A phenylalanine in one loop of the target meets a helix, a strand and a loop of the starting binder all at once. The target is a DUF2922 domain-containing protein from Mahella, possibly just one domain of it, and the binder is a 77-residue minibinder. All structures and changes in binding here come from prediction, with nothing measured at the bench.

Target: MENVLELLFENAAGRAFRITLNDPKPDLTPAQIQSAMALVLSNDIFDLEAGPYTISGANIITTDTTPIELA

Starting binder: MKKIFSNAIDVFVFILSILSSDKDDPTKIEITSTDPNGRDEKTVSFEITKDGKIKIISKSGESLIKSKFREELEKKQ

Co-folded model of the target and the binder:
Amino acid sequence: MENVLELLFENAAGRAFRITLNDPKPDLTPAQIQSAMALVLSNDIFDLEAGPYTISGANIITTDTTPIELA
Amino acid sequence: MKKIFSNAIDVFVFILSILSSDKDDPTKIEITSTDPNGRDEKTVSFEITKDGKIKIISKSGESLIKSKFREELEKKQ
Repeated sequence: MENVLELLFENAAGRAFRITLNDPKPDLTPAQIQSAMALVLSNDIFDLEAGPYTISGANIITTDTTPIELA
Repeated sequence: MKKIFSNAIDVFVFILSILSSDKDDPTKIEITSTDPNGRDEKTVSFEITKDGKIKIISKSGESLIKSKFREELEKKQ
């Protein structure tokens, strides 16, 4: 079972900016996630097109893989 | 508001330390920018260790990374 944290941002023109990272902490709170997203925006580390972005949302994406044994 | 970071890599590593588990494996990150019609998509993928060692996996969306940050990433490799 694998988890991916997805951070979603958008601008007024509707352009979407998405960051995903693997293996997020299992005990993350919404407040911790929002604080990290705010840091991304406030520290200007990405060259984001079309002006300022705001936080649009966050998701945990869970994948369960069952190996099939071939004979 | 007080900034405690001297460069963009340190900020990014700090953000990862907040969000990512304490595993030894490098954190794999994907960054995607998509226009509202879904026709123009740029993606960059990279792996970052907790000590800031970075490996860029995909360069199709390298323009999403500011040149200053990109220069610091190349220095850390």

That phenylalanine is target F46. The binder's first helix lies against the surrounding hydrophobic surface, while its first strand pairs with the target strand running from A16 to N22. Substitutions are always in the binder, and each variant is compared with the working design, the best so far.

## Variant 1

Q: What do D35E and L64H in loops do alongside F69V in the second helix?

A: They are predicted to be neutral and are not kept. The longer E35 forms a salt bridge with target R15, but binder D40 loses its own, and H64 gives up a backbone hydrogen bond to target D47. Gains and losses may cancel.

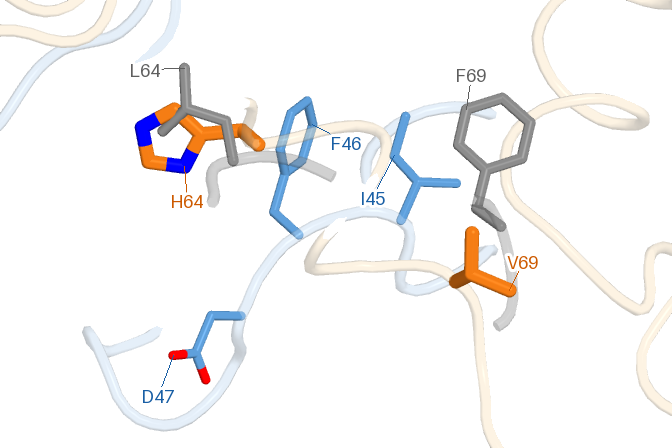
L64H and F69V near target I45, F46 and D47, with old side chains gray, new ones orange and target residues blue. Each close-up shows one of several predicted models, with close polar atoms joined by dashes; the discussion ignores those that don't recur across predictions.

## Variant 2

Q: How about S21A in a loop, T34E in the first strand and K42R in the second?

A: This ranks better and becomes the working design. A21 and E34 keep their backbone bonds to target D23 and A16, and R42 preserves the salt bridge to target E49. Binder F12 and I18 gain contacts with target I45 and Q32, which may help, though no single substitution can be credited.

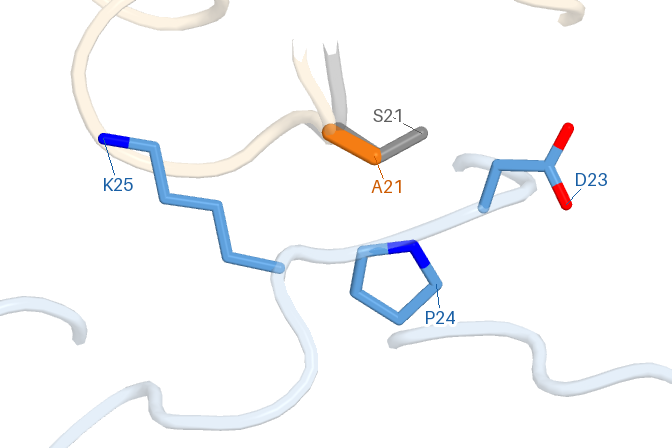
S21A beside target D23, P24 and K25.

## Variant 3

Q: What follows from I15M and S17H in the first helix, plus S20Y just beyond it?

A: Predicted affinity falls. M15 trades target L39 for A36, Y20 reaches target L21, and H17 keeps the backbone bond to target K25. Flexible methionine may fill this hydrophobic spot less snugly than branched isoleucine.

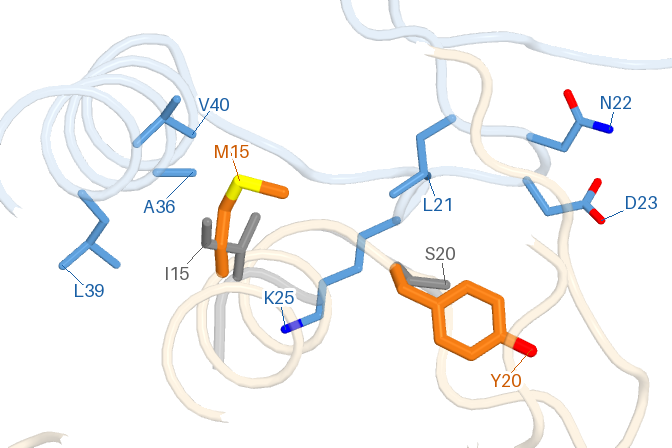
I15M and S20Y with target L21, D23, K25, A36, L39 and V40.

## Variant 4

Q: What if F5Y, near the N-terminus, joins T32V and S33D in the first strand?

A: The calculation disfavors them. Y5 loses contact with target N43, while V32 preserves the pairing with target R18. D33 gains a salt bridge to target R15 but drops serine's hydrogen bonds to R15 and the A16 backbone, perhaps a poor exchange.

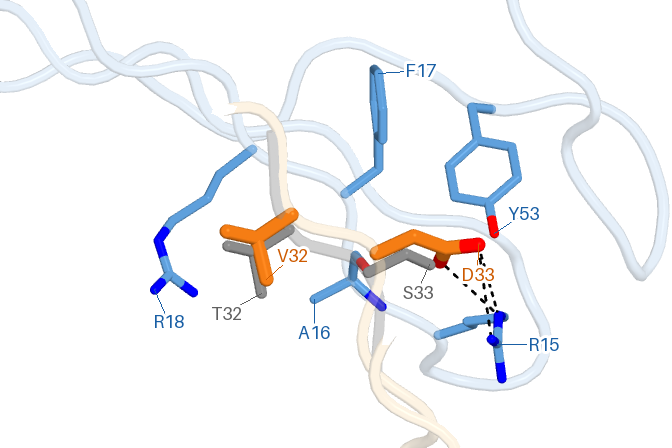
S33D and T32V facing target R15, A16, F17, R18 and Y53.

## Variant 5

Q: How do the helix substitutions F14K and I18T fare with K28F in the first strand?

A: They rank worse. K14 leaves target L39 and T18 leaves target Q32, whereas F28 retains lysine's contacts with target N22. Making this helix face more polar plausibly costs hydrophobic packing.

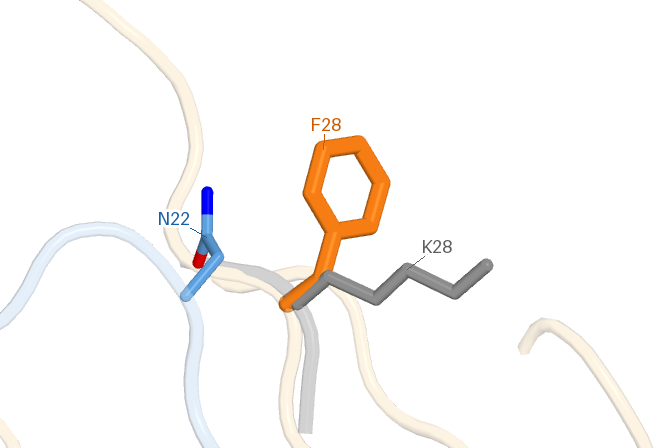
K28F next to target N22.

## Variant 6

Q: What do three aromatic substitutions, F14W, I29F and L64Y, bring?

A: Predicted affinity falls sharply. W14 still touches target L39 and F29 gains target L21, but Y64 loses the backbone bond to target D47. Variant 1 lost that bond without an overall penalty, so crowding by the larger rings may matter more.

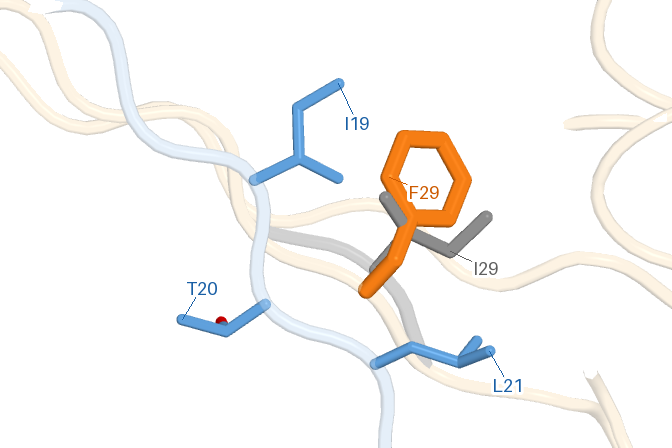
I29F beside target I19, T20 and L21.

## Variant 7

Q: What happens with F12L in the helix and K28T and I31E in the strand?

A: The variant ranks far worse, and the binder can no longer be placed reliably. F12 had covered target I45 and F46, and I31 had touched target F17, I19 and F46. Burying a glutamate there is a likely problem, though the substitutions cannot be separated.

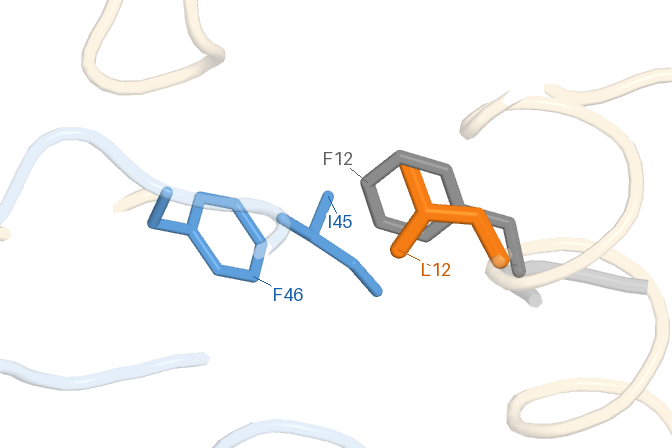
F12L with target I45 and F46.

## Variant 8

Q: And F14Y, D35S and F69Y, each introducing a hydroxyl?

A: The ranking hardly moves, so the working design stays. Y14 keeps its ring against target L39, S35 only grazes target R15, and Y69 settles against target I45. Binder I15 loses target L39, possibly offsetting that gain.

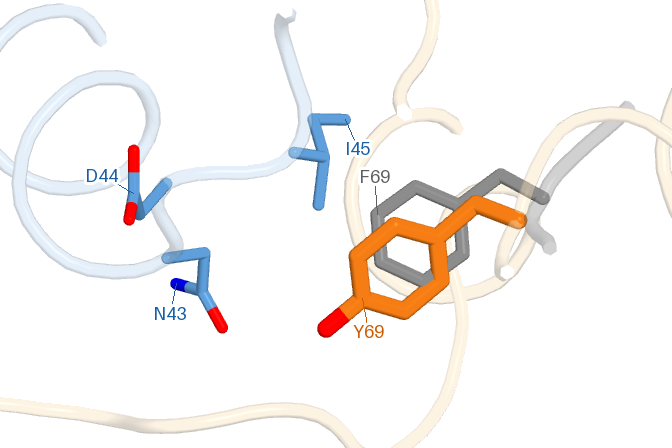
F69Y near target N43, D44 and I45.

## Variant 9

Q: Where do S20T, T32A and R42H leave the design?

A: They are predicted to be deleterious. T20 stays peripheral and A32 still pairs with target R18, but H42 loses the salt bridge to target E49. Binder I31 also slips off target I19, suggesting a looser strand.

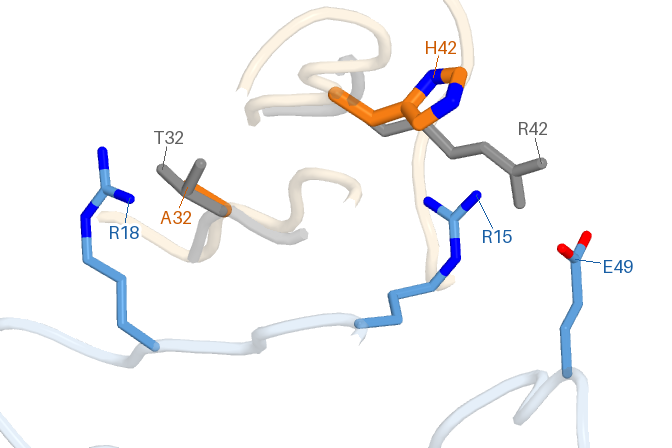
T32A and R42H with target R15, R18 and E49.

## Variant 10

Q: What is the effect of I31V, D40V and R42K?

A: Predicted affinity is about unchanged, and none is kept. The smaller V31 loses target F17 but holds I19 and F46. Binder positions 40 and 42 lose their salt bridges to target R15 and E49, while binder E41 picks up R15. These charge pairs appear replaceable.

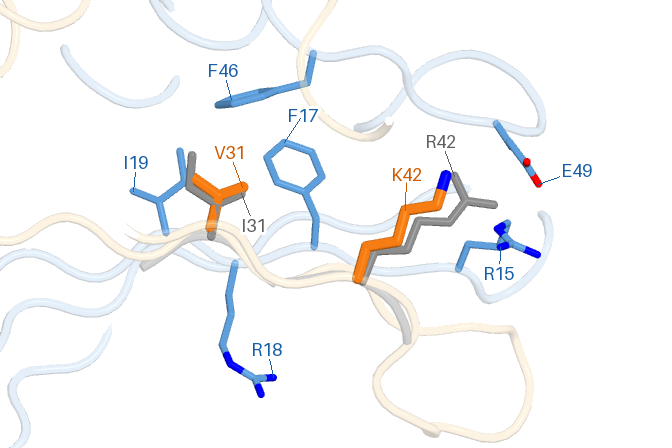
I31V and R42K among target R15, F17, R18, I19, F46 and E49.

## Variant 11

Q: How does S20D combine with S33D and F69Y?

A: The combination is disfavored by the calculation. D20 makes only glancing contact, and Y69 again meets target I45. D33 once more swaps hydrogen bonds for a salt bridge to target R15. Both variants carrying it rank worse, hinting that its charge suits this site poorly.

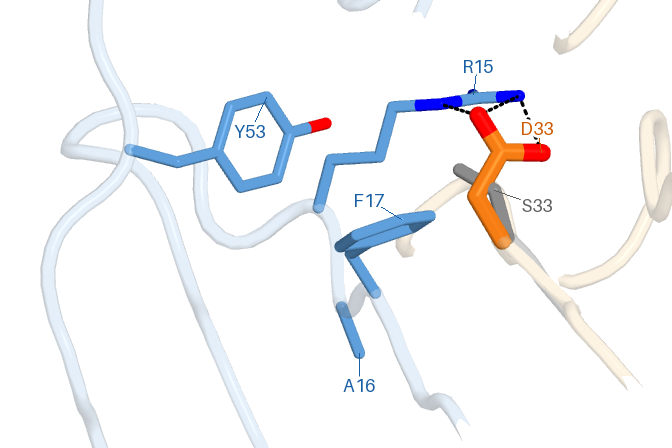
S33D facing target R15, A16, F17 and Y53.

## Variant 12

Q: What about A8R in the first helix, with T32V and F69Y?

A: Predicted affinity rises sharply, and this becomes the working design. R8 keeps alanine's contact with target I45 and adds packing and hydrogen bonds at target N43, as arginine's long stem and polar tip allow. V32 still pairs with target R18, and Y69 touches I45. Those two appeared earlier without an overall gain, so R8 is the likeliest contributor, although it is never tested alone.

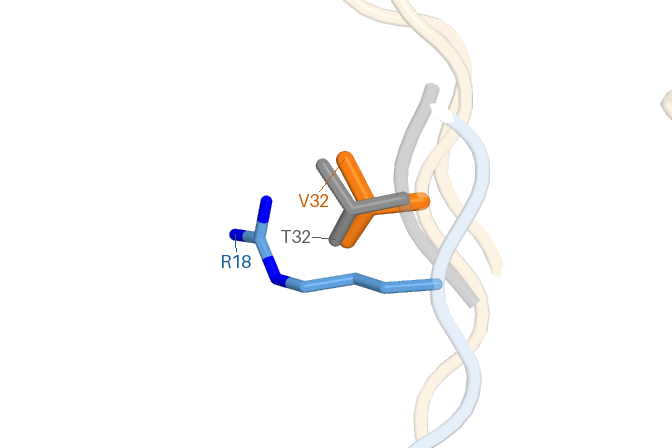
T32V against target R18.

## Variant 13

Q: What comes of I18F in the helix, S33N in the strand and E41R in a loop?

A: The calculation favors them, and all three are carried forward. F18 adds contact with target Q32. Serine 33 had become only loosely engaged, whereas N33 hydrogen-bonds to target R15, Y53 and the backbones of A16 and E49, and touches L48. An amide both donates and accepts hydrogen bonds, which may outweigh placing R41 near the like-charged target R18.

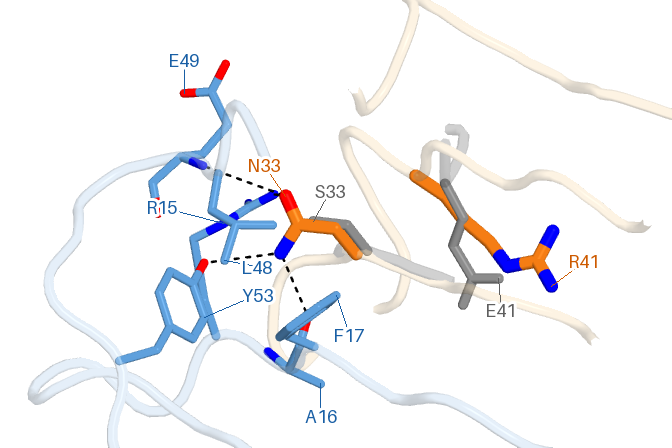
S33N and E41R with target R15, A16, F17, L48, E49 and Y53.

## Variant 14

Q: How do I9L, S20D and I29V compare?

A: They are predicted to be strongly deleterious. L9 and V29 remain at the fringe of the interface, while D20 sits close to target D23. Repulsion between the aspartates may contribute, but the contacts hardly explain so large a drop.

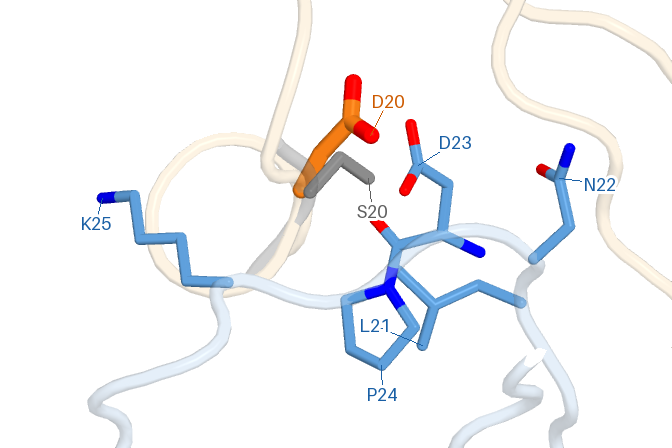
S20D beside target L21, N22, D23, P24 and K25.

## Variant 15

Q: What do S20E, I31F and P36L do?

A: This set ranks far worse. E20 stays peripheral, L36 still touches target G14, and F31 keeps isoleucine's partners. However, binder F12, I15 and F18 lose target I19, V40 and Q32, respectively, so the bulkier F31 may be nudging the helix aside.

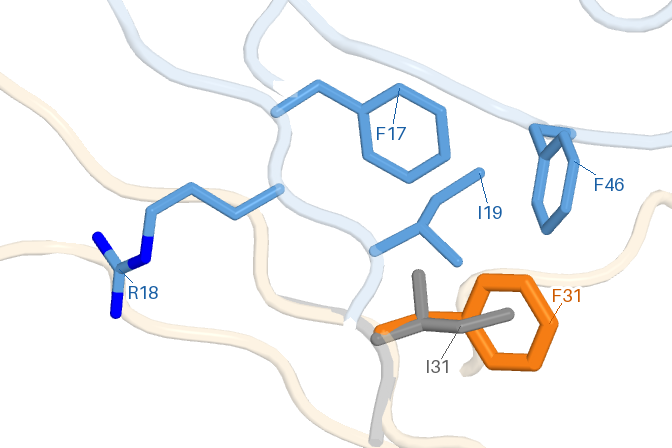
I31F against target F17, R18, I19 and F46.

## Variant 16

Q: What about F18Y in the helix, E30L in the strand and K66R in a loop?

A: The predicted effect is neutral, so they are not adopted. Y18 adds a hydrogen bond to target Q32, R66 adds bonds to the target D44 and F46 backbones, and L30 keeps the pairing with target T20. The new bonds may simply replace ones to water.

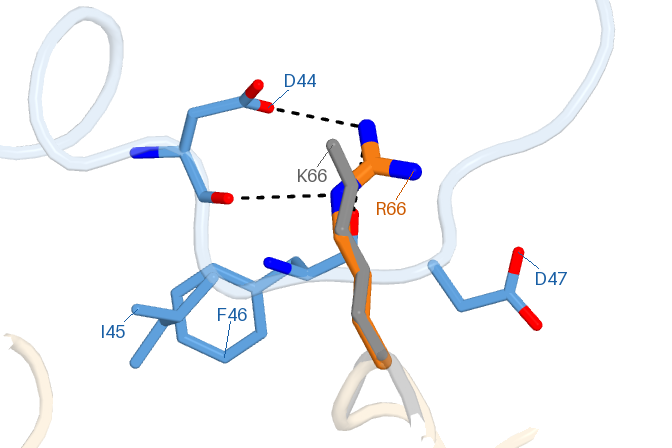
K66R alongside target D44, I45, F46 and D47.

## What this target wants

The best design is variant 13, which ranks far better than the start and carries A8R, I18F, S21A, T32V, S33N, T34E, E41R, K42R and F69Y.

Final binder: MKKIFSNRIDVFVFILSFLSADKDDPTKIEIVNEDPNGRDRRTVSFEITKDGKIKIISKSGESLIKSKYREELEKKQ

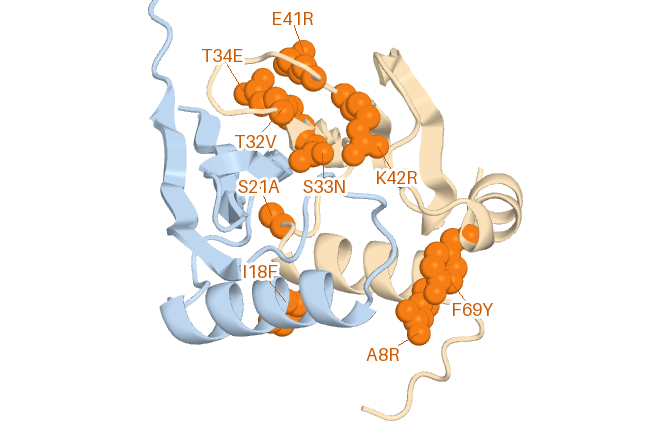
The final complex, with the target pale blue, the binder pale orange and substituted side chains as orange spheres.

The predictions favor a hydrophobic helix face, with binder F12, I15 and L19 covering target I45, F46, L39, V40 and L21, and an aromatic at 18 against target Q32. Binder positions 28, 30, 32 and 34 pair with the target strand through their backbones, while 31 suits a modest branched hydrophobe beside target F46. Around this core, the favored design has arginine at 8 for target N43, a neutral amide at 33 near target R15 and Y53, and a long positive side chain at 66 for target D44.

Since substitutions always came in groups, the cautions are inferences. The calculations argue against charge or extra bulk at binder position 31, aspartate at 33, polar replacements on the helix's hydrophobic face, and replacing S20, especially with an acid so near target D23.